Fitting a nanobody to the strands of sporulation protein YqfC

A binding site made almost entirely of β-strands poses a mixed chemical problem. This one, on sporulation protein YqfC from Eubacteriales, presents backbone groups that can form hydrogen bonds, interspersed with greasy, polar and charged side chains. A binder has to cover the greasy surfaces without leaving buried polar groups short of partners.

The target sequence, which may be one domain of the protein: MKKDMKDKKKEWVLGVMSSLEVPQETVLDIPIISFIGNREIAIENFISIVQYEEDIIRLNTTCGELAIEGKNLEAKSMDSEQIHIKGKIQSVSYGQKG

The starting nanobody: QVQLVESGGGLVQAGGSLRLSCAASGSISRFNLRGWYRQAPGKQRELVATINSLGDTYYADSVKGRFTISRDNAKNTVYLQMNSLKPEDTAVYYCRHLGFVDGPLHEYWGQGTQVTVSS

Every structure here is computed, and every gain, loss or tie is a calculated estimate, not a measurement. Residues are numbered sequentially along each chain, not by an antibody scheme.

In the starting model, the nanobody's CDR2 lies against target S48 to V50 and reaches target R58 and N60. Its framework residues Y37 and L47 meet target E53 and Q51, while CDR1 and CDR3 span the area from target I49 and Y52 to A75, M78 and S80. Each trial alters the nanobody and is compared with the current lead, the best design so far.

Trial 1. F31N replaces a CDR1 phenylalanine that packs against target S80. The modelled interaction gets stronger, and this variant becomes the current lead. N31 only grazes target M78, but the nanobody's D102 no longer sits close to the like-charged target D79. Relief of that repulsion may contribute, and an aromatic ring seems unnecessary beside the small, polar serine.

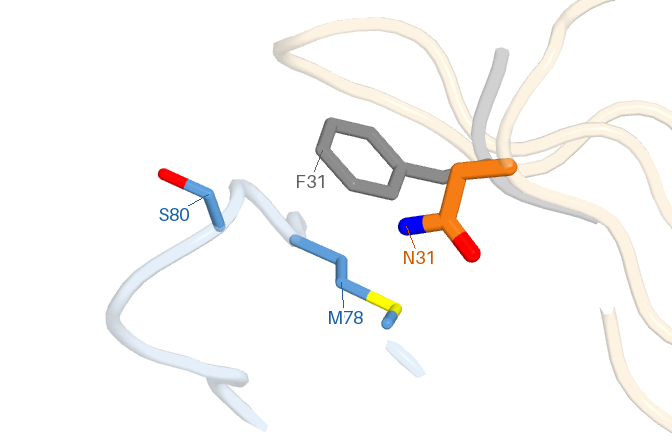
F31N near target M78 and S80, with the old side chain in gray, the new one in orange and target residues in blue. In every panel, a dashed line is a polar contact in that particular model; some don't hold up in repeat predictions, and the text doesn't count them.

Trial 2. Y58T+R96W+P104D alters CDR2 and CDR3. Y58 packs on target Q51 and R58 and hydrogen-bonds to the latter. R96 bonds to the backbone of target Y52 and forms a salt bridge with target E53, while P104 skims target K76. The modelled interaction gets much weaker, with no reliable binding pose. Giving up two sets of polar contacts is a plausible cause, though the three changes cannot be separated.

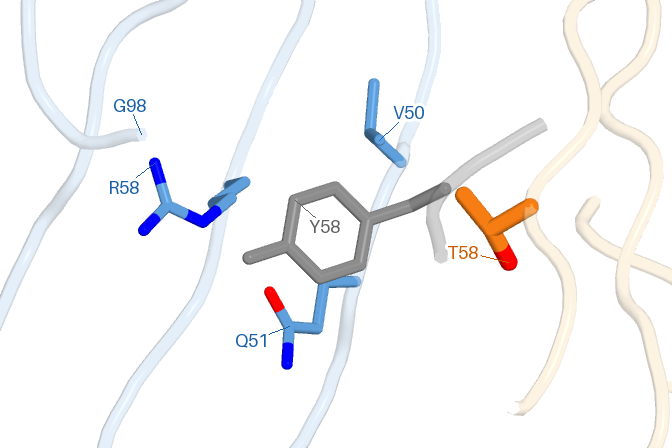
Y58T with target V50, Q51 and R58.

Trial 3. N52E changes a CDR2 asparagine that hydrogen-bonds to target S48 and the backbone of target I49. The result is a far weaker modelled interaction. E52 merely rests against S48, and the nanobody's D56 also loses its bond to that serine. Asparagine can both donate and accept hydrogen bonds, whereas the longer, charged glutamate only accepts them, which probably breaks up this small network.

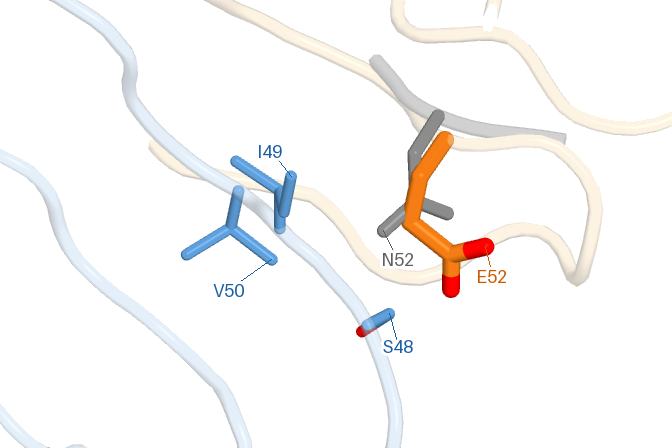
N52E with target S48, I49 and V50.

Trial 4. D102S removes a CDR3 charge that lightly brushes target M78, D79 and S80. The modelled interaction is essentially unchanged, so the current lead stays. S102 remains in faint contact with M78 and D79. With the two aspartates already apart, there is presumably little repulsion left to relieve.

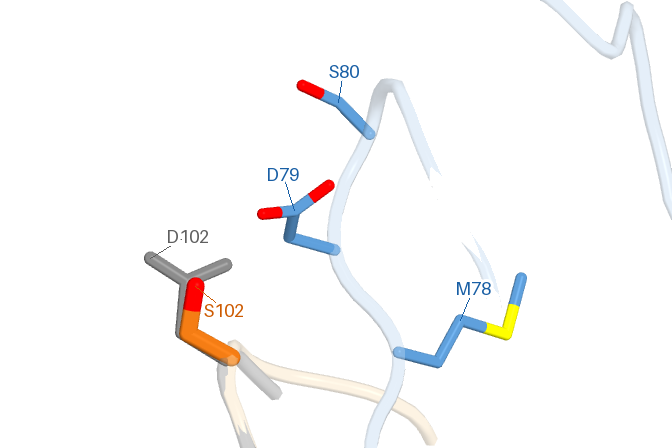
D102S with target M78, D79 and S80.

Trial 5. L105F enlarges a CDR3 residue that packs against target Y52 and A75. The modelled interaction holds level, and the change is not kept. F105 retains both contacts and adds target M78, but the backbone hydrogen bond between the nanobody's G103 and M78 disappears. The gain and loss may offset each other.

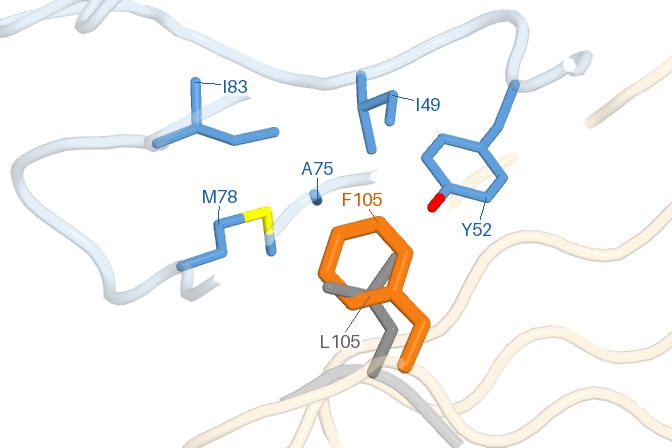
L105F with target Y52, A75, M78 and nearby residues.

Trial 6. In T50W+F100W+D102I, the CDR2 residue T50 starts out bonded to the backbone of target V50. F100, in CDR3, packs on target I49 and M78, and D102 has only glancing contacts. The modelled interaction weakens sharply, and the model cannot place the nanobody with confidence. Two tryptophans may be more than this interface can hold, although neither is tested alone.

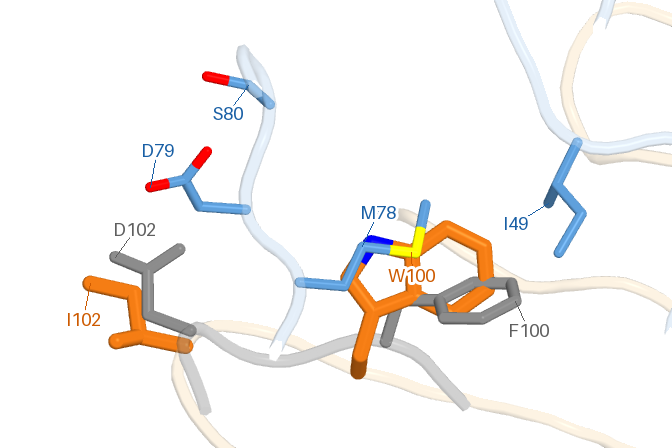
F100W+D102I laid onto the current lead's pose, with target I49, M78, D79 and S80.

Trial 7. Y58G+P104L+L105M replaces the tyrosine lying on target Q51 and R58, the proline skimming target K76, and the leucine against target Y52 and A75. Together they make the modelled interaction weaker. G58 hardly reaches target V50, L104 has no lasting contact, and M105 keeps only Y52. Losing the tyrosine's broad surface and hydrogen bond is a likely cost, but all three positions give up contact.

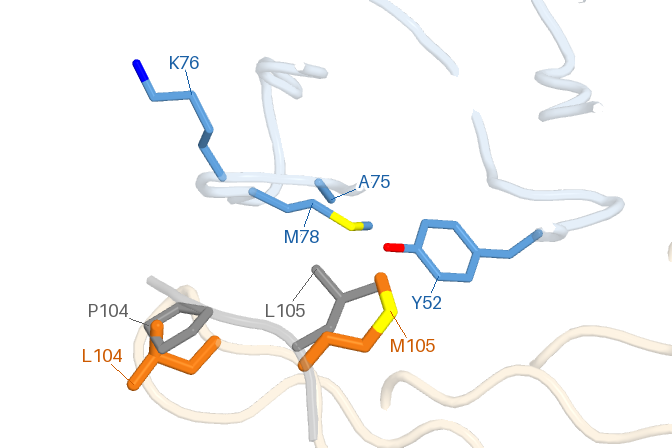
P104L+L105M with target Y52, A75, K76 and M78.

Trial 8. L33V+T50M+F100R involves all three CDRs. L33 packs along target I49, V50 and Q51, T50 bonds to the backbone of target V50, and F100 covers target I49 and M78. A large drop in the modelled interaction follows, and no dependable pose emerges. Shortening the leucine, removing the hydroxyl or putting a charge against a greasy patch could each be responsible.

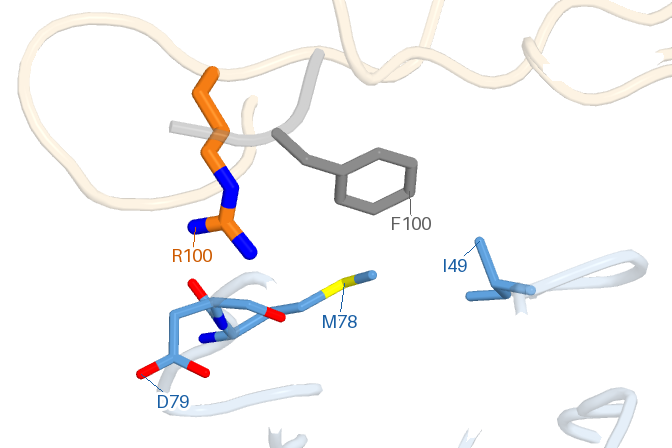
F100R laid onto the current lead's pose, with target I49, M78 and D79.

Trial 9. L33F alone changes the CDR1 leucine lying along target I49 to Q51. The modelled interaction becomes much weaker, and the pose is too uncertain to read contacts from. Both side chains are hydrophobic, so shape is the likely issue: a rigid, flat ring may not fit where the branched leucine does.

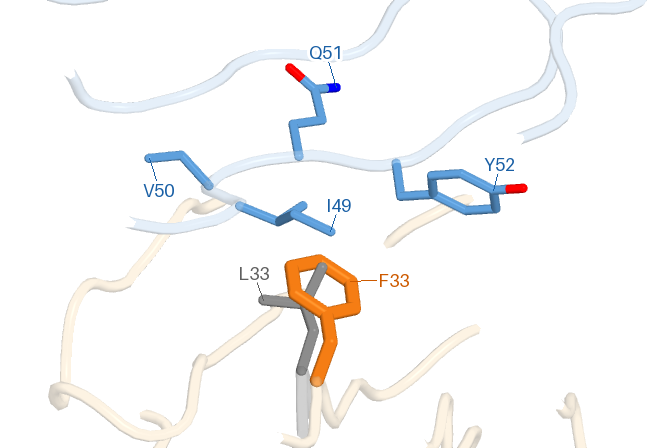
L33F with target I49, V50, Q51 and Y52.

Trial 10. L98F swaps a CDR3 leucine that packs against target Y52. This weakens the modelled interaction. F98 still packs on Y52, so the contacts do not explain the loss. Bringing two aromatic rings together is no guarantee of a better fit.

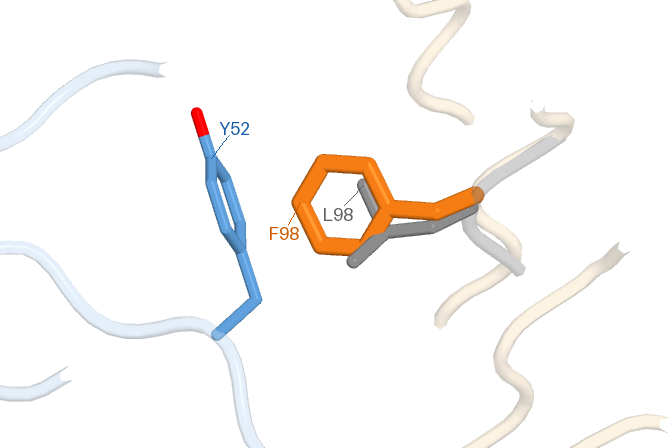
L98F with target Y52.

Trial 11. D56H replaces a CDR2 aspartate that hydrogen-bonds to target S48 and N60 and packs on target V50. The modelled interaction stays about the same, and the current lead keeps D56. H56 makes both hydrogen bonds, while the nanobody's Y58 takes over the contact with V50. This suggests that the position can do its job without a negative charge.

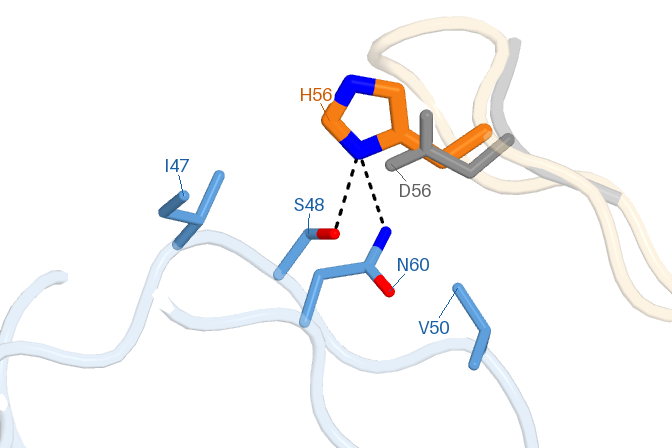
D56H with target I47, S48, V50 and N60.

Trial 12. L105P returns to the CDR3 leucine against target Y52 and A75. The modelled interaction strengthens, making this the current lead, with N31 and P105. The proline packs on Y52, the neighbouring P104 now packs on target K76, and the nanobody's Y58 replaces D56 against target V50. The bond from its G103 to target M78 is lost. Since the larger phenylalanine brought no benefit here, the gain may come from consecutive prolines holding the loop in a suitable shape.

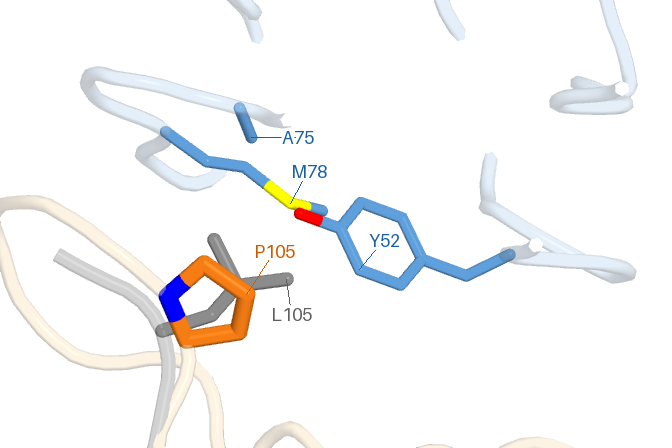
L105P with target Y52, A75 and M78.

Trial 13. L33W+F100Y+G103W changes the leucine on target V50 and its neighbours, the phenylalanine on target I49 and M78, and a CDR3 glycine that grazes target K76 to M78. The modelled interaction is far weaker, without a trustworthy pose. Crowding at position 33 would agree with L33F, but the other two changes may also contribute.

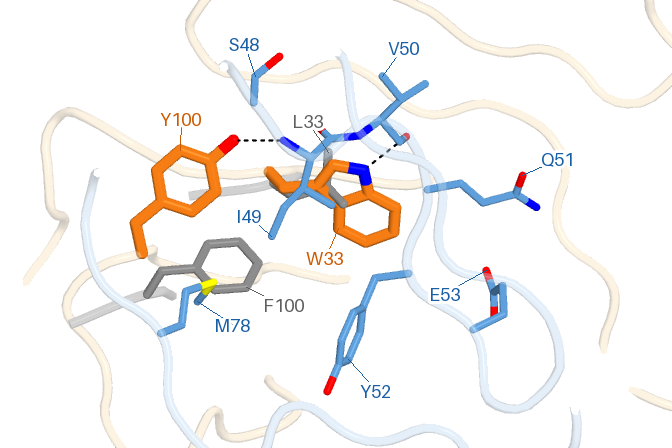
L33W+F100Y with target S48 to E53 and M78.

Trial 14. T50A+R96N+F100Y replaces the threonine bonded to the backbone of target V50, the arginine holding target Y52 and E53, and the phenylalanine on target I49 and M78. Here the modelled interaction falls steeply. A50 scarcely meets V50, and N96 makes no steady contact. The nanobody's Y37 and Y58 also lose their hydrogen bonds to target E53 and R58, and its D102 again approaches target D79. Y100 preserves the old packing, so the lost polar contacts are the likelier cause.

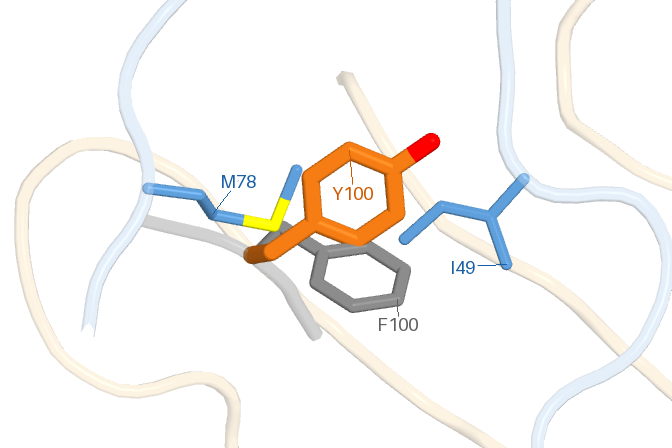
F100Y with target I49 and M78.

Trial 15. G99A adds a methyl group at a CDR3 position with no steady target contact. It makes no appreciable difference to the modelled interaction and is not carried forward. A99 likewise stays clear of the target. The nanobody's P104 stops packing on target K76, apparently at little cost.

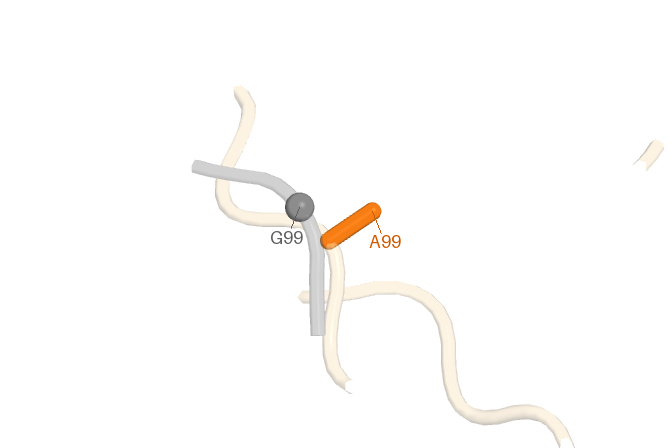
G99A, with no target residue close enough to be drawn.

Trial 16. N31M+R34M+D102G combines two changes in CDR1 with one in CDR3. N31 and D102 each just brush target M78, and R34 has no steady target contact. The modelled interaction gets stronger, and all three changes enter the current lead. M31 packs on target M78 and S80, G102 forms a backbone-to-backbone hydrogen bond with M78, and M34 stays away from the target. A flexible hydrophobic side chain suits the target methionine, and glycine may let the loop turn toward the strand. Charge removal alone did little in D102S, but no single change can be credited here.

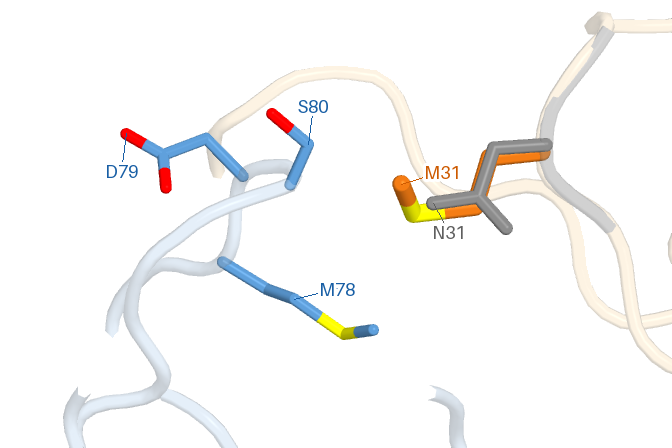
N31M with target M78, D79 and S80.

Trial 17. P104K replaces the CDR3 proline now packed against target K76. The modelled interaction gets weaker, so the change is dropped. K104 makes only faint contact with K76. The backbone bond to target M78 shifts from the nanobody's G102 to G103, and its P105 gains contact with target A75. A looser loop and repulsion between the two lysines are both plausible reasons.

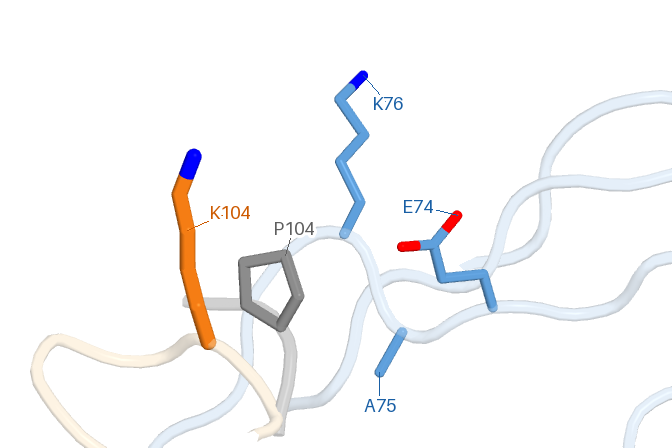
P104K with target E74, A75 and K76.

The best design overall is the one from trial 16, which differs from the start by F31M+R34M+D102G+L105P. Its modelled interaction is much stronger than that of the starting nanobody, and its interface is predicted with confidence.

The final sequence: QVQLVESGGGLVQAGGSLRLSCAASGSISRMNLMGWYRQAPGKQRELVATINSLGDTYYADSVKGRFTISRDNAKNTVYLQMNSLKPEDTAVYYCRHLGFVGGPPHEYWGQGTQVTVSS

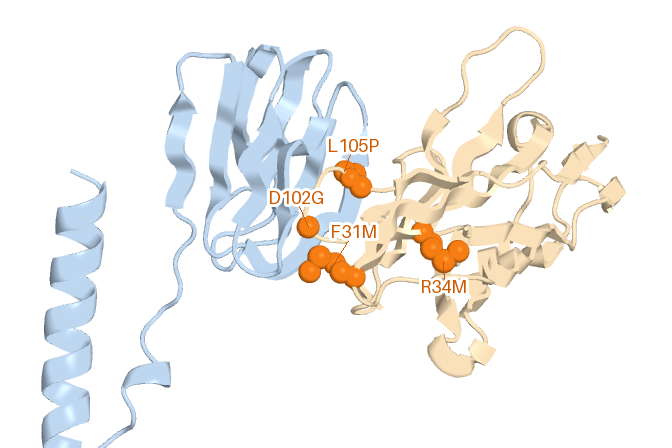
The whole final complex, with the target in pale blue, the nanobody in pale orange and the side chains that differ from the start as orange spheres.

The predictions favor a binder that keeps its polar contacts along target S48 to E53. A short amide at nanobody position 52 bonds to target S48 and the I49 backbone, and position 56 accepts either aspartate or histidine. The nanobody's T50 bonds to the backbone of target V50, its R96 and Y37 engage target E53, and its Y58 covers target Q51 and R58. Support for T50, R96 and Y58 comes from combined changes, and Y37 is never varied.

For packing, the predictions favor leucine at nanobody positions 33 and 98, against target V50 and Q51 and against Y52 respectively. F100 covers target I49 and M78 in every lead, though it is never changed alone. Prolines suit nanobody positions 104 and 105, and M31 with G102, introduced alongside M34, engages both the side chain and the backbone of target M78.

The changes to avoid, on these predictions, are aromatic rings at positions 33 and 98, glutamate at 52, lysine at 104, and combinations that strip away the polar contacts. Fit and loop shape appear to matter more on this surface than added bulk.